Q: What chemical problem does this site on HosA, a transcriptional regulator from Escherichia coli, pose?

A: Its mostly helical surface mixes oily side chains with polar and charged ones, so a binder must cover the former without stranding the latter away from water. All structures and binding outcomes here are computed, not measured.

Q: The target is: MALRNKAFHQLRQLFQQHTARWQHELPDLTKPQYAVMRAIADKPGIEQVALIEAAVSTKATLAEMLARMENRGLVRREHDAADKRRRFVWLTAEGEKVLAAAIPIGDSVDEEFLGRLSAEEQELFMQLVRKMMNT

The starting minibinder, our first parent, is: MFFFQMFLARALAKSLLEREKRGEFGEDSYEALDFLIFLAEDYHGSKEEGEKFLRSLFEELNS

Predicted complex (target, then binder):
Amino acid sequence: MALRNKAFHQLRQLFQQHTARWQHELPDLTKPQYAVMRAIADKPGIEQVALIEAAVSTKATLAEMLARMENRGLVRREHDAADKRRRFVWLTAEGEKVLAAAIPIGDSVDEEFLGRLSAEEQELFMQLVRKMMNT
Amino acid sequence: MFFFQMFLARALAKSLLEREKRGEFGEDSYEALDFLIFLAEDYHGSKEEGEKFLRSLFEELNS
């Protein structure tokens, strides 16, 4: 088996393990929903178009997620009075509570994996990932 | 934070689209595509959600 194929196999296993731990510890909040909520909390009232990039999503996927989170009472959206095509997004009070509770849990899940690495190893790992992404 | 999974997926999608446009889509590209499909399905929690994300992503990158 070529080294390249072994690397992708191991990365797949790593992501599967992390996702399994995430789902076990945060069964009611998927990684993409969490990412969206973090991006909104960072910039309350962010325009929905800008949120696509901030949450590393797509227009259609983000629109579906926001509708579902709005129905769950986690986010609210408002139109610009002058231009109804522009939508702005906030966390609700319930959304803020859900995210605040999730942050330490998500950090703990990440620490299960990254904490096996020294600080120097973590920095090197991120440099190698960026290099593989040509960034 | 393992959110780099989707940064990696987006970068890989761009690379694959560029290879296709140049007529350089070979066997290694199919292996990379399989990995991209995995990244999307794993992150979005199902085959259906992953497929919807990738369809939308390629439409946006190709426009």

What would you expect from F7Y with L12I?

A: Expect roughly unchanged binding, so the parent stays. Binder Tyr7 keeps the old ring's contacts with target Val56 and Met133, while position 12 has no steady target contact either way.

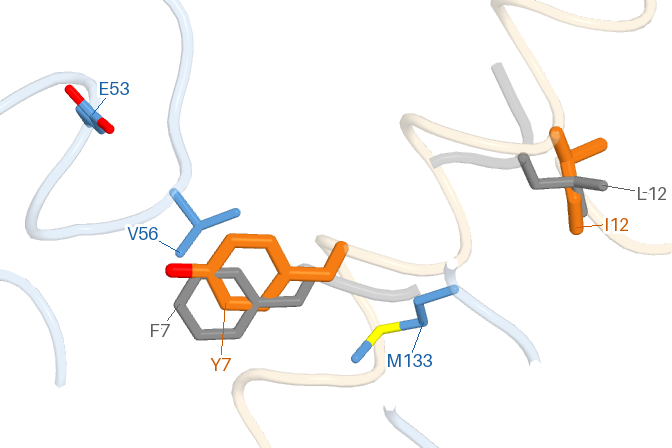
F7Y and L12I with target Glu53, Val56 and Met133; old side chains are gray, new ones orange and target residues blue. In every panel, a dashed line is a polar contact in that particular model; the description keeps to bonds found in a majority of the models.

Q: Does M6A with F53Y gain or lose affinity?

A: It gains slightly in predicted affinity and becomes the parent. The smaller Ala6 still reaches target Val56, and Tyr53 keeps target Thr58 and Thr61 while leaving Ser57. Its hydroxyl may suit those polar neighbors, but either change could be responsible.

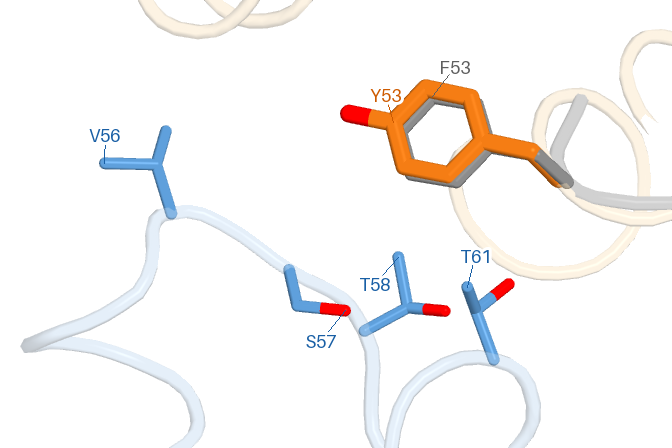
F53Y with target Val56, Ser57, Thr58 and Thr61.

Q: My colleague thinks F3E with H44F binds more poorly than the parent. Is that true?

A: Yes, predicted binding is weaker, and the candidate is dropped. Glu3 loses the old ring's contact with target Ala35, while Phe44 keeps target Pro32 and adds Thr61. Their effects cannot be separated here.

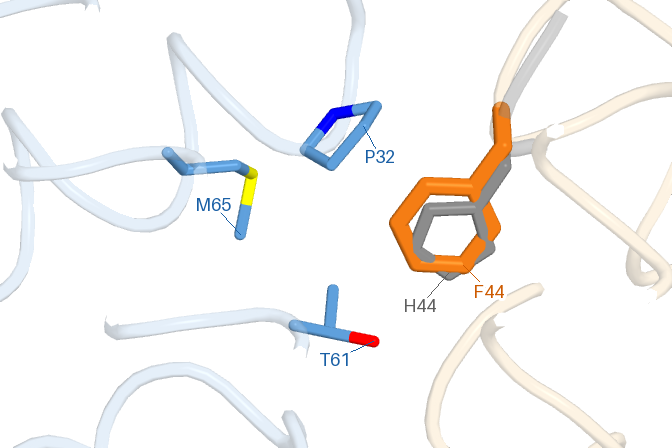
H44F with target Pro32, Thr61 and Met65.

Q: What would you expect from D42L?

A: Expect much weaker binding, so Asp42 stays. It hydrogen-bonds to target Thr19, whereas leucine only rests against target Phe15, Gln16 and Thr19. Extra oily contact apparently cannot replace that bond.

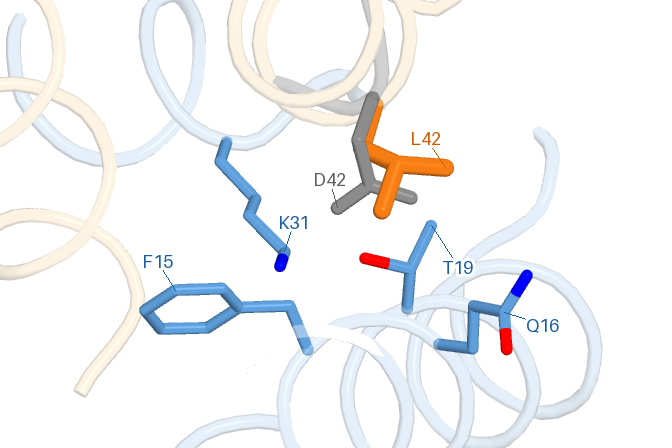
D42L with target Phe15, Gln16, Thr19 and Lys31.

Q: Does affinity rise or fall with M1T and Y53T?

A: Predicted affinity falls sharply, and the parent stays. Binder Met1 nestles among target Leu14, Phe15, His18, Phe113 and Leu114, and Tyr53 covers target Thr58 and Thr61. Threonine may be too short for either role, but this candidate cannot be placed reliably.

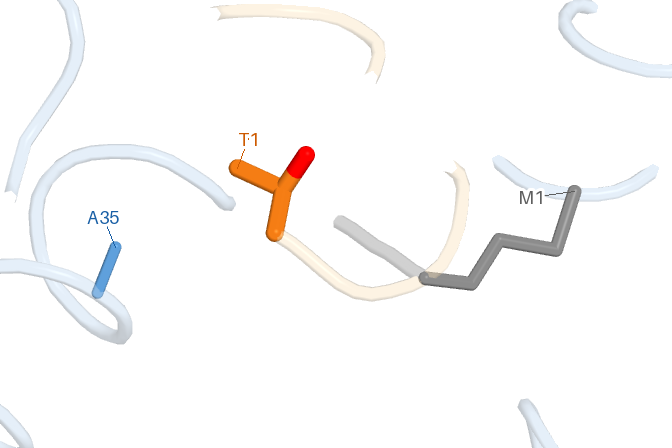
M1T with target Ala35, the old binder laid onto the new pose.

Q: Is my colleague right that Q5Y with A11V weakens binding?

A: Yes, greatly, in the prediction, so neither is kept. The parent's Gln5 touches target Phe15 and hydrogen-bonds to Lys31, while its Ala11 meets target Met133. Larger side chains may crowd these spots, though the new pose is too uncertain to tell.

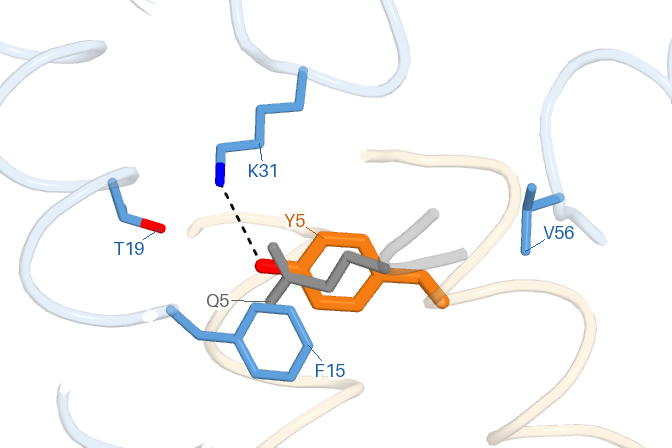
Q5Y with target Phe15, Thr19, Lys31 and Val56.

Q: What should I expect from F2E with E20I?

A: Expect far weaker binding, leaving the parent in place. Binder Phe2 lies against target Trp22, Lys31, Tyr34 and Ala35; Glu2 holds none of them, and the binder shifts. Position 20 has no steady contact either way, so the lost ring is the likelier, though unproven, cause.

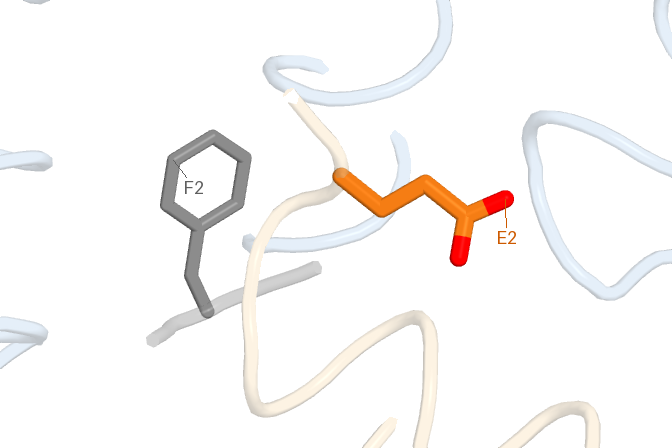
F2E, with the old binder laid onto the new pose.

Q: Does F3G with R10W gain or lose affinity?

A: Neither; predicted affinity is conserved, and the parent stays. Gly3 gives up target Ala35, suggesting that contact is dispensable. Binder Arg10 only grazes target Val56 and Ser57, and tryptophan merely brushes Val56.

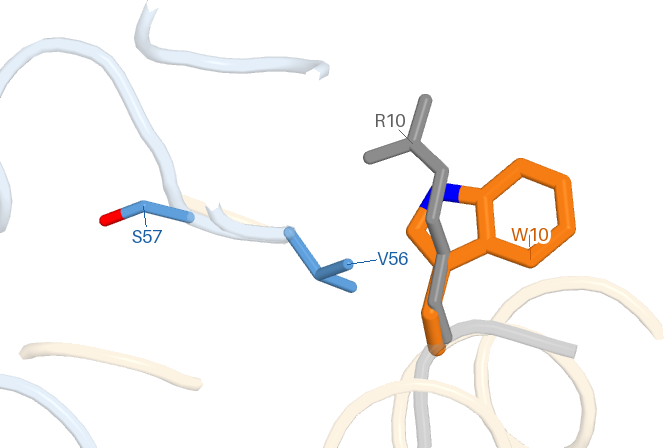
R10W with target Val56 and Ser57.

Q: My colleague suspects F3D with F7Y binds more poorly. Do you agree?

A: No, modelled binding is comparable, though neither change is kept. Asp3 loses target Ala35, while Tyr7 settles against target Val56, which the parent's ring only skims.

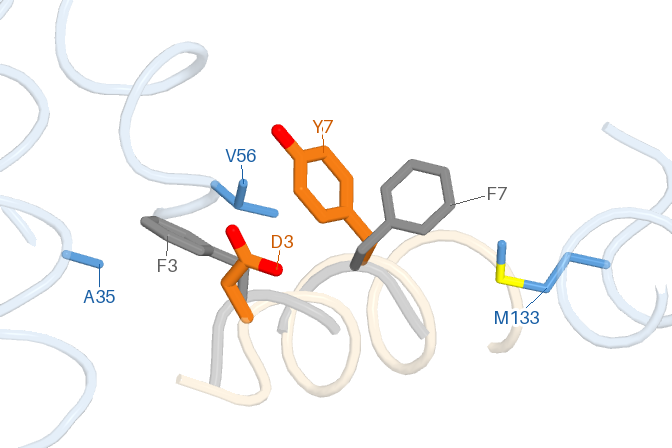
F3D and F7Y with target Ala35, Val56 and Met133.

Q: What would you expect from R19K?

A: Expect slightly stronger binding, making this the parent. Neither arginine nor lysine here makes steady contact with the target, so the contacts do not explain the gain.

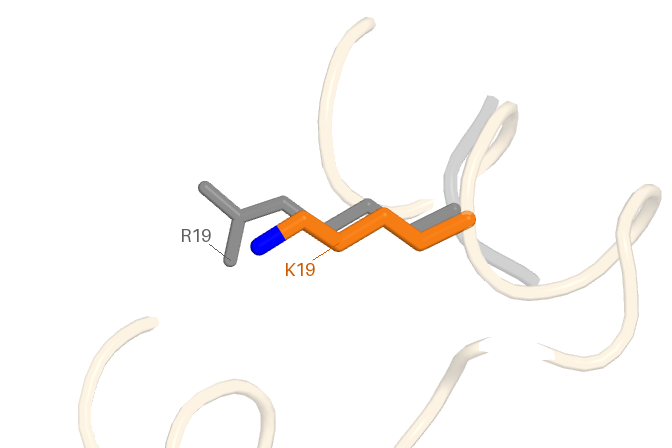
R19K, with no target residue close enough to draw.

Q: Does F7Y alone gain or lose affinity?

A: Neither, by prediction, so Phe7 stays. Both rings lie against target Val56 and Met133, and the hydroxyl seems to add nothing.

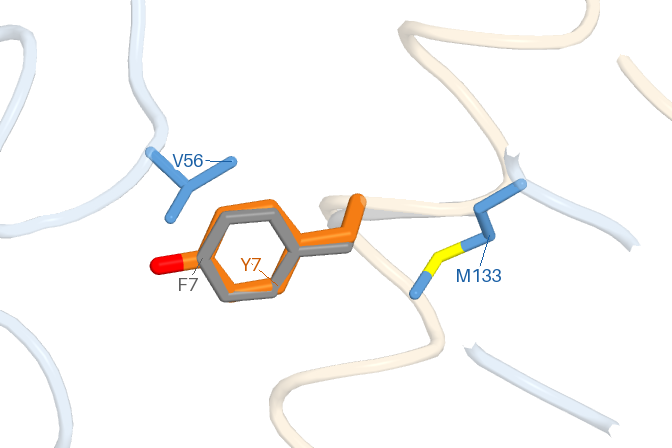
F7Y with target Val56 and Met133.

Q: Is A32V with Y53T a poorer binder, as my colleague thinks?

A: Yes, it is predicted to be far poorer and is dropped. Val32 firms up a glancing contact with target Phe8, but Thr53 meets target Val56 and Ser57, losing Thr58 and Thr61. The salt bridge from binder Lys52 to target Glu64 also goes. Both candidates containing Y53T fare badly, which implicates the missing ring without isolating it.

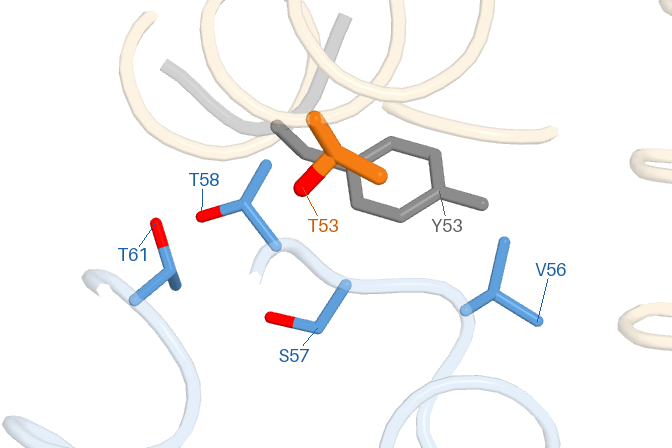
Y53T with target Val56, Ser57, Thr58 and Thr61.

Q: What should I expect from L8F with F38E?

A: Expect about the same binding, so the parent stays. Binder position 8 trades target Phe15 for Leu11 and Met133. Glu38 loses the ring's contacts with target Phe15 and Gln16 but forms a salt bridge with Arg12. These exchanges may cancel.

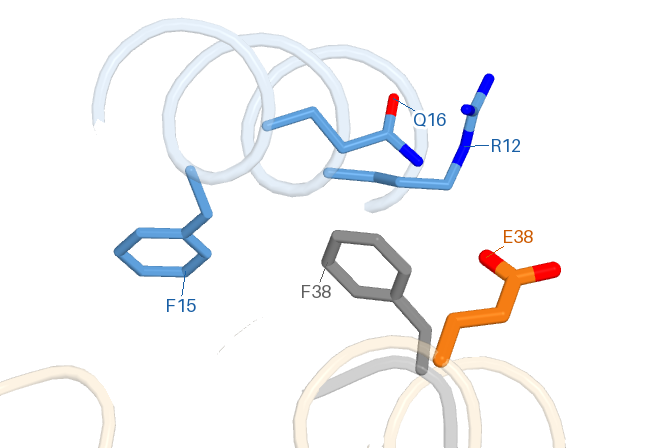
F38E with target Arg12, Phe15 and Gln16.

Q: Does A11S with Y43W gain or lose affinity?

A: It gains predicted affinity and becomes the parent. Ser11 loosens alanine's contact with target Met133, while Trp43 keeps tyrosine's partners, target Lys31 and Pro32. The broader ring may cover their hydrocarbon portions better, but neither change is tested alone.

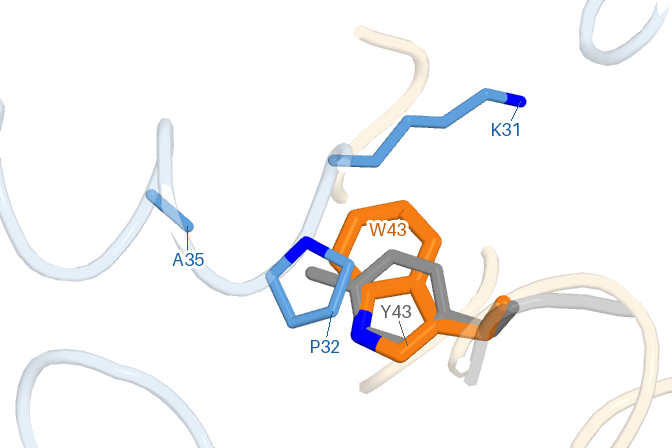
Y43W with target Lys31, Pro32 and Ala35.

Q: My colleague thinks F7Y weakens this parent's binding. What is your view?

A: No, computed binding is comparable, and the parent stays. Either ring again touches target Val56 and Met133.

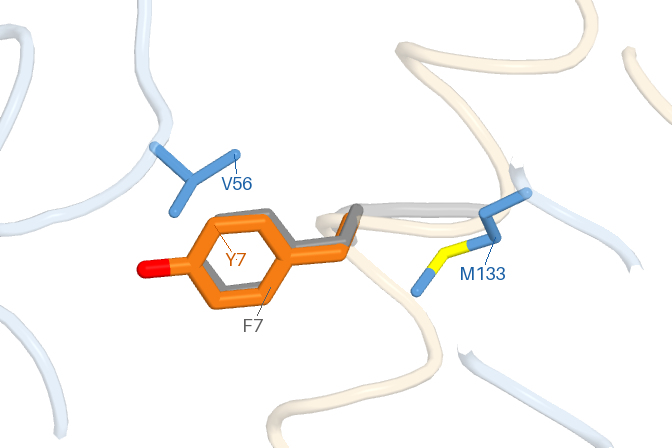
F7Y with target Val56 and Met133.

Q: Which design is best overall?

A: The one carrying M6A, F53Y, R19K, A11S and Y43W, which has a confidently modelled interface and is predicted to bind far better than the start: MFFFQAFLARSLAKSLLEKEKRGEFGEDSYEALDFLIFLAEDWHGSKEEGEKYLRSLFEELNS

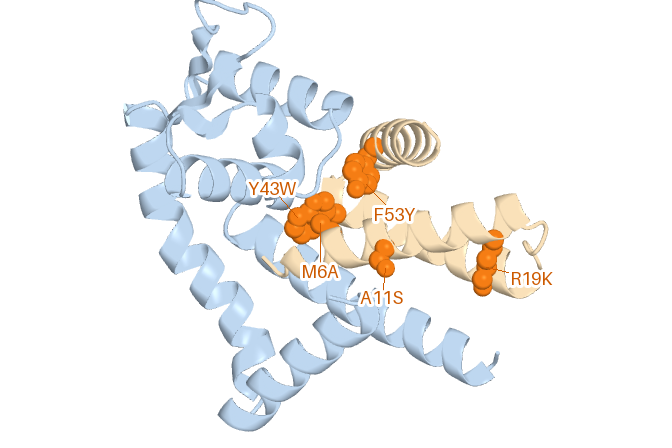
The final complex, target pale blue and binder pale orange, with changed side chains as orange spheres.

Q: What does this target want from a binder?

A: The predictions favor a hydrophobic core. Binder Met1 covers target Trp22 and Tyr34, binder Phe2, Phe4 and Leu39 gather around target Phe15, and binder Phe35 meets target Phe8 and Leu11. They also favor designs with large aromatics at 43, against target Lys31 and Pro32, and at 53, against target Thr58 and Thr61.

Polar partners complete the modelled interface: binder Asp42 hydrogen-bonds to target Thr19, and binder Arg10, Asp34, Glu49 and Lys52 pair with target Glu53, Arg12, Arg68 and Glu64 respectively. Binder position 7 accepts phenylalanine or tyrosine, and 3, 10 and 38 appear to have some latitude.

The clearest change to avoid is leucine at 42. On the evidence of paired changes, the predictions also disfavor glutamate at 2, threonine at 53, added bulk at 5 and 11 together, and F3E with H44F.